Q: The target is an HTH araC/xylS-type domain-containing protein: MHILQFICEHNGEVSIANLEIETGFSARHLQRIFRNCVGIGPKLYCRIVRFRRAYKEILVGQDLTAIAHNRGFSDQSYFCREFKELSGFTPSEFRHLFLMSVFFKTSPI

The starting design is a 93-residue minibinder: MSRLRRVLRAVARRFGSSDPFDREAAEAERLIDRIIRSGGSAEPLREFLRALRRLGADIIIRNQIFAYAYRRLKASGQDELAHAFFKAYIERL

How does it sit?

A: Mainly through helices 4 and 5, which hydrogen-bond to the backbone of target Glu85, Leu86 and Gly88 and cover target Phe89, Phe94, Leu97 and Phe98. Helix 1 meets target Leu44 and Arg47, and helix 3 reaches target Pro108 and Ile109. All structures here are predicted, and the binding outcomes are computed from them, not measured.

Q: Binder Ala67, on helix 4, touches target Gly88 and Phe89, while binder Phe86, on helix 5, meets target Phe89, Phe94, Leu97 and Phe98. Gain, loss or no change from p.Ala67Asn with p.Phe86Val?

A: A predicted loss, with no reliable bound arrangement. Asparagine may crowd the target loop and valine may leave a hollow, but their effects can't be separated.

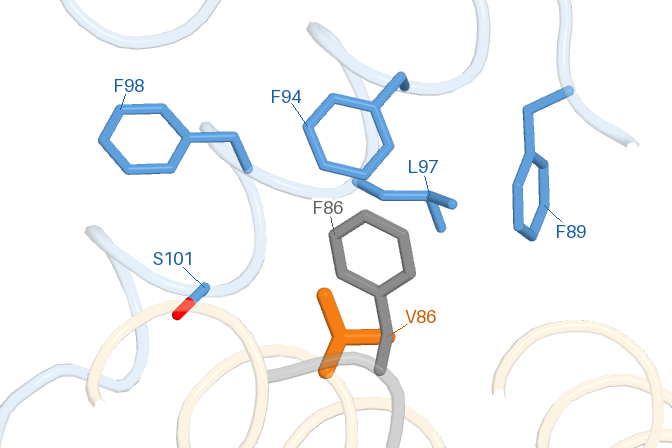
The p.Phe86Val swap, old side chain gray and new orange, with target Phe89, Phe94, Leu97 and Phe98 in blue. The close-ups each come from a single predicted structure, whose polar contacts are dashed; a bond that most other predictions lack is treated as absent in the text.

Q: Binder Tyr70, on helix 4, lies against target Phe89 and Leu97. What's the binding verdict on p.Tyr70Leu?

A: Indifferent: no real change is predicted, so the starting design remains the template, the best so far. Leucine reaches both partners, suggesting that the ring is dispensable.

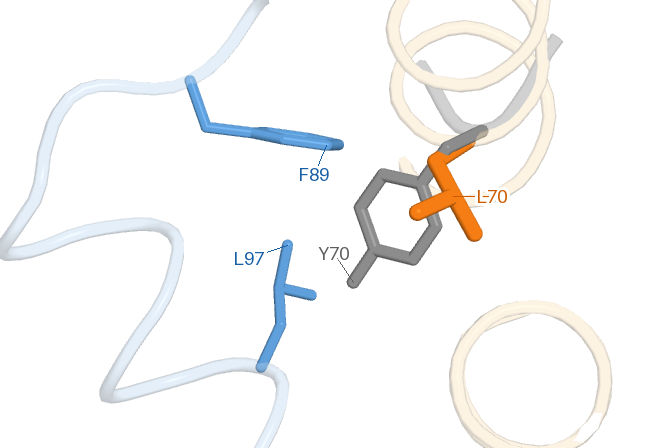
The p.Tyr70Leu swap beside target Phe89 and Leu97.

Q: Binder Arg92, on helix 5, has no lasting target contact. Would p.Arg92Met be expected to raise or lower binding?

A: Raise it, most likely, and this variant becomes the template. Methionine has no steady partner either, so the benefit seems indirect. Binder Tyr89 now touches target Phe89 and hydrogen-bonds to the backbone of target Ser87, although binder Leu93 loses its backbone bond to target Arg52.

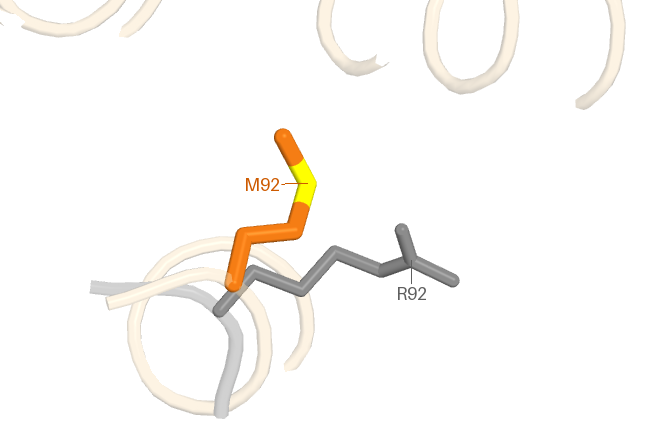
The p.Arg92Met swap, with no target residue close enough to draw.

Q: Binder Ala67 rests on target Gly88 and Phe89. Does p.Ala67Ile leave affinity intact?

A: No, predicted affinity drops sharply. No convincing complex emerges, probably because a branched side chain can't fit so close to the target backbone.

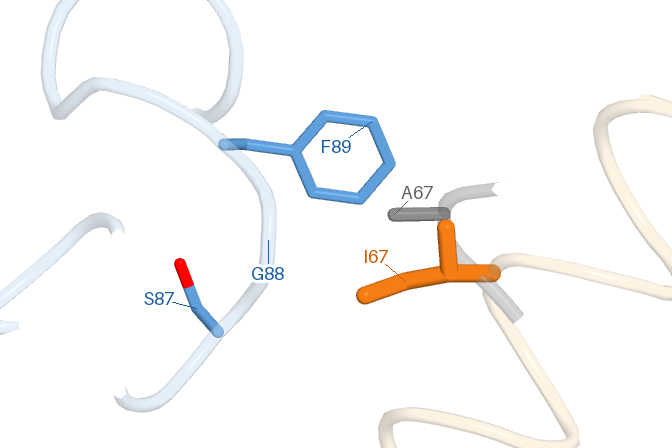
The p.Ala67Ile swap beside target Ser87, Gly88 and Phe89.

Q: Binder Gln64, on helix 4, hydrogen-bonds to the backbone of target Lys84 and Glu85. Would p.Gln64Glu help or hurt?

A: Hurt badly, by prediction, leaving the binder's placement uncertain. Glutamate can't donate hydrogen bonds to backbone carbonyls, and target Glu85 may repel its charge.

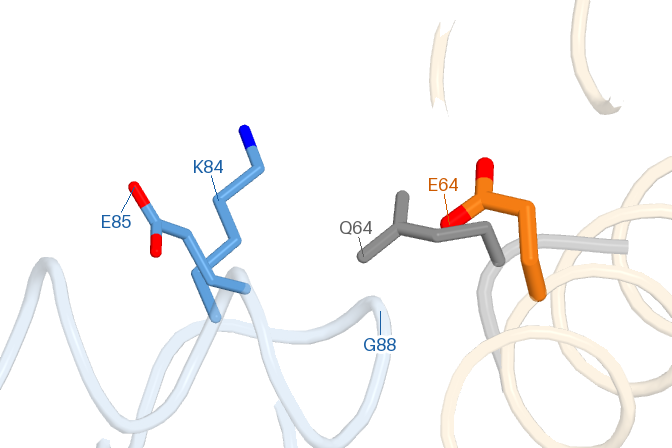
The p.Gln64Glu swap near target Lys84, Glu85 and Gly88.

Q: On the same helix, binder Ile60 touches target Leu44 and Leu86. Gain, loss or no change from p.Ile60Val plus p.Gln64His, which replaces that backbone-bonding glutamine?

A: A large predicted gain, and both swaps enter the template. Valine keeps only target Leu86, and histidine bonds to the backbone of target Glu85. Binder Phe15 also gains contact with that glutamate, while binder Arg14 no longer sits near target Arg47. Reduced repulsion may contribute, but neither swap can take sole credit.

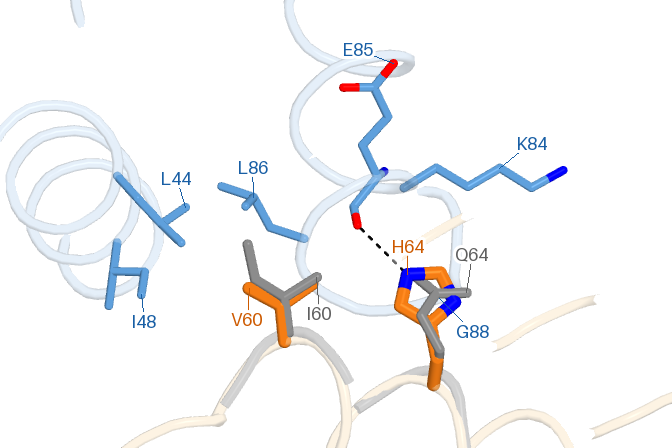
The p.Ile60Val and p.Gln64His swaps with target Leu44, Lys84, Glu85 and Leu86.

Q: Binder Ala26, on helix 2, has no stable target partner, and binder His64 holds the backbone of target Glu85. Would p.Ala26Arg with p.His64Gln be expected to raise or lower binding?

A: Lower it, most likely. Arginine finds no partner and glutamine keeps the bond, so the contacts don't explain the drop. Histidine may be preferable, though the accompanying swap clouds that inference.

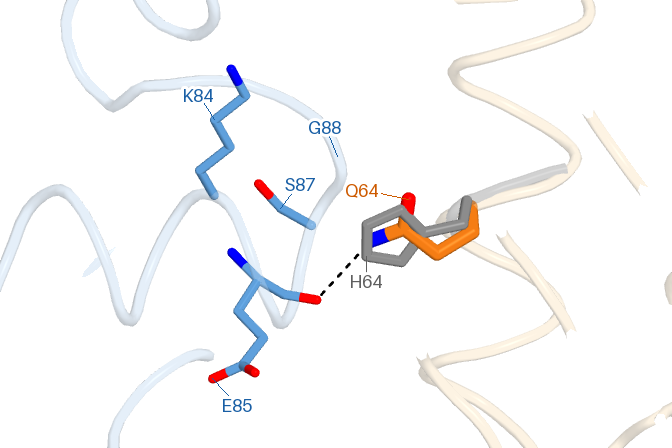
The p.His64Gln swap near target Lys84, Glu85 and Gly88.

Q: Binder Ile90, on helix 5, leans on target Phe94. Does p.Ile90Tyr leave affinity intact?

A: No, modelled affinity drops. Tyrosine still meets target Phe94, but binder Phe86 and Tyr89 both lose target Phe89, and the bond to target Ser87 goes. The larger ring may displace its neighbors.

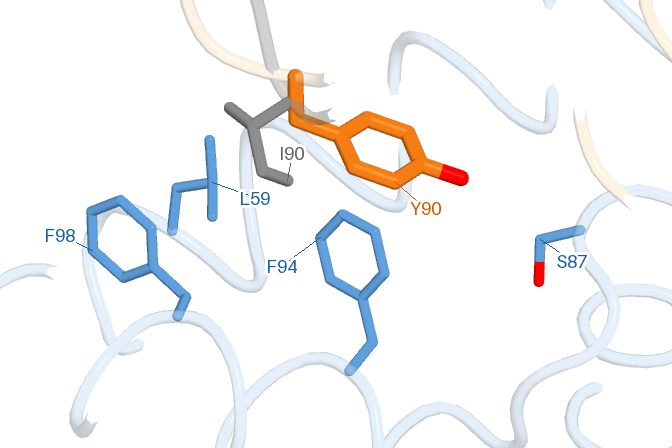
The p.Ile90Tyr swap with target Ser87, Phe94 and Phe98.

Q: Would p.Ala67Trp, where the binder's alanine meets target Gly88 and Phe89, help or hurt?

A: It is predicted to hurt severely. The binder has no dependable docking position, consistent with a large ring entering space suited to a methyl group.

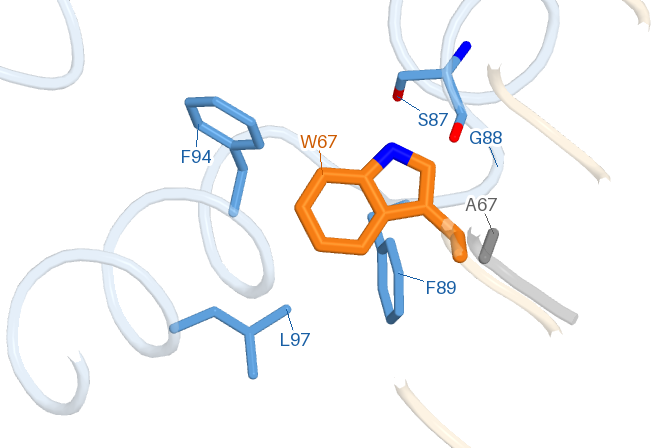
The p.Ala67Trp swap with target Gly88, Phe89, Phe94 and Leu97.

Q: Leu93, at the binder's tip, contacts target Phe51, Tyr55 and Phe94. Gain, loss or no change from p.Leu93Ile?

A: A computed loss. Isoleucine retains only target Tyr55, and binder Tyr89 lets go of target Ser87 and Phe89. Branching nearer the backbone seems to fit this aromatic patch less well.

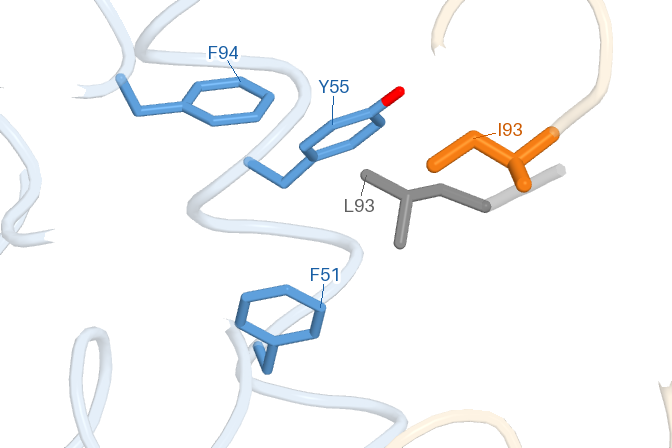
The p.Leu93Ile swap beside target Phe51, Tyr55 and Phe94.

Q: Binder Leu45, on helix 3, touches target Pro108 and Ile109, and binder Ile59, on helix 4, touches target Ile48. What's the verdict on p.Leu45Ile with p.Ile59Asp?

A: Unfavorable: much weaker predicted binding, without a trustworthy bound structure. Burying aspartate against hydrophobic target Ile48 could be costly, but either swap may be responsible.

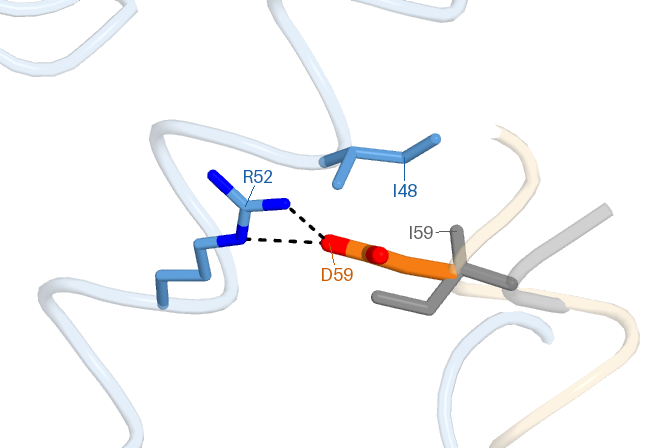
The p.Ile59Asp swap near target Ile48 and Arg52.

Q: Binder His64 bonds to the backbone of target Glu85, and binder Ile90 meets target Phe94. Would p.His64Tyr with p.Ile90Tyr raise or lower expected binding?

A: Lower it greatly, the predictions say. Binder Tyr64 bonds to the backbone of target Lys84 and Glu85 and presses on target Gly88, while binder Tyr90 adds target Tyr55. Yet binder Ala67 loses target Gly88, and binder Arg71 loses its salt bridge to target Glu93. Since p.Ile90Tyr alone costs less, binder Tyr64 probably adds harm, perhaps by crowding the loop.

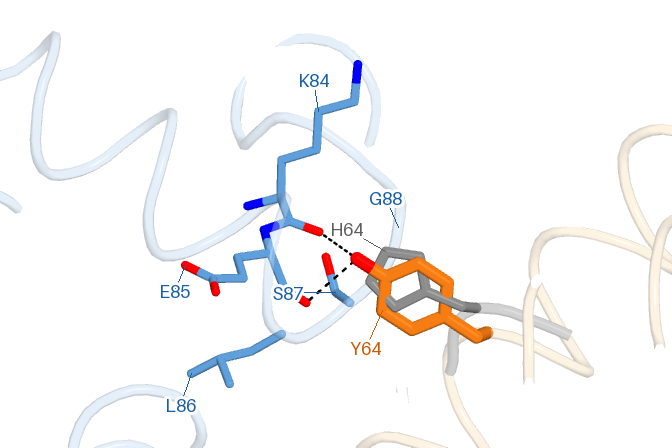
The p.His64Tyr swap alongside target Lys84 through Gly88.

Q: Binder Phe86 nestles among target Phe89, Phe94, Leu97 and Phe98, while binder Lys87 grazes target Ser101. Does p.Phe86Leu with p.Lys87His leave affinity intact?

A: No, computed affinity falls steeply. Histidine hydrogen-bonds to target Ser101, but leucine keeps only target Leu97. Lost aromatic packing is a plausible cause, though the pairing leaves it unproven.

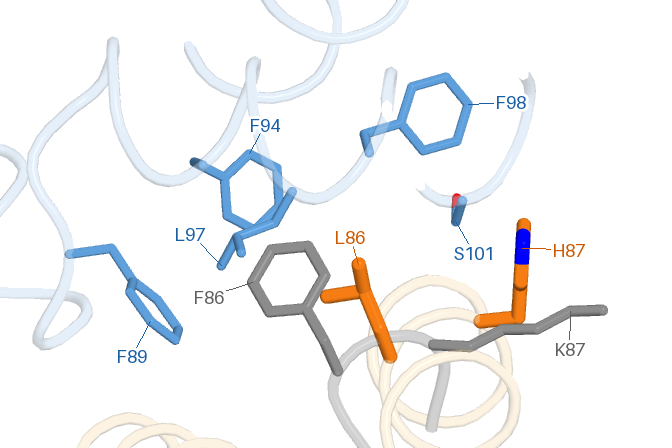
The p.Phe86Leu and p.Lys87His swaps with target Phe89, Phe94, Leu97, Phe98 and Ser101.

Q: Would p.Ala67Ser, at the binder's contact with target Gly88 and Phe89, help or hurt?

A: Hurt, according to the prediction. Serine keeps both partners, so lost contacts aren't the explanation. Its hydroxyl may be unwelcome in a snug spot with no hydrogen bond to repay burial.

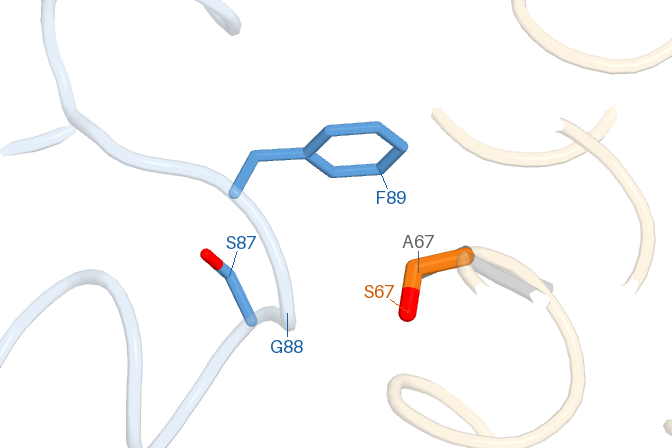
The p.Ala67Ser swap beside target Ser87, Gly88 and Phe89.

Q: Binder Lys87, on helix 5, only brushes target Ser101. Gain, loss or no change from p.Lys87Asn?

A: No real change is predicted, and the template keeps lysine. Asparagine makes the same glancing contact, which probably contributes little.

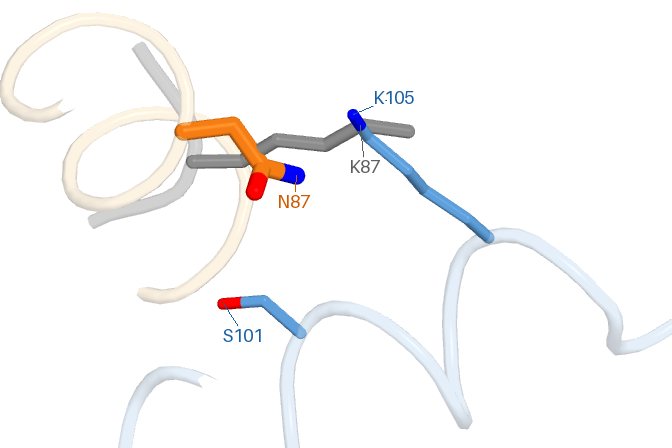
The p.Lys87Asn swap near target Ser101 and Lys105.

Q: Binder Leu45 sits against target Pro108 and Ile109. What's the verdict on p.Leu45Gln?

A: Favorable: stronger predicted binding, so the swap joins the template. Glutamine keeps only target Ile109, but binder Phe85 now reaches that residue too, and binder Lys87 and Glu91 meet target Pro108. The target's tail may settle more closely against helix 5.

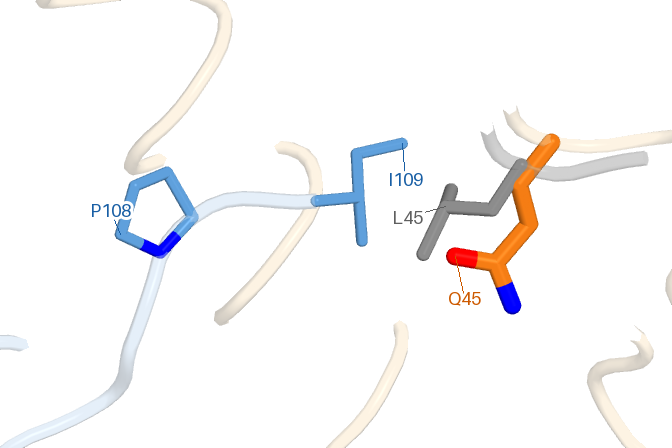
The p.Leu45Gln swap beside target Pro108 and Ile109.

Q: Which design is best overall?

A: The one carrying p.Leu45Gln, p.Ile60Val, p.Gln64His and p.Arg92Met, with a confidently modelled interface and far better predicted binding than the start: MSRLRRVLRAVARRFGSSDPFDREAAEAERLIDRIIRSGGSAEPQREFLRALRRLGADIVIRNHIFAYAYRRLKASGQDELAHAFFKAYIEML

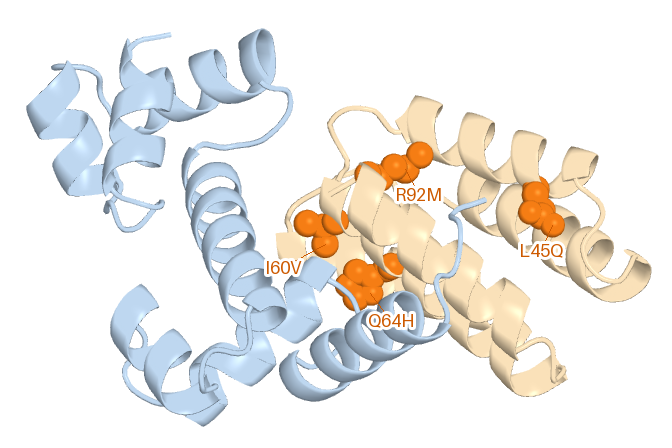
The whole final complex, target pale blue and binder pale orange, with changed side chains as orange spheres.

Q: What does this target want from a binder?

A: The predictions favor a close fit to the target backbone from Glu85 to Gly88, with hydrogen bonds from binder Asn63, His64, Arg71 and Tyr89 and a small alanine at binder position 67. They also favor hydrophobic cover: binder Phe86 among the target's phenylalanines, binder Leu93 across target Phe51, Tyr55 and Phe94, and probably binder Ile59 on target Ile48.

Within the binder, they prefer Val60 and His64 as a pair, plus Met92 and Gln45, which seem to help indirectly. Leucine at 70 and asparagine at 87 are tolerated. They disfavor bulk or polarity at 67, glutamate and probably tyrosine at 64, tyrosine at 90 and isoleucine at 93. Shrinking 86 or charging 59 also looks risky, though that evidence comes only from paired swaps.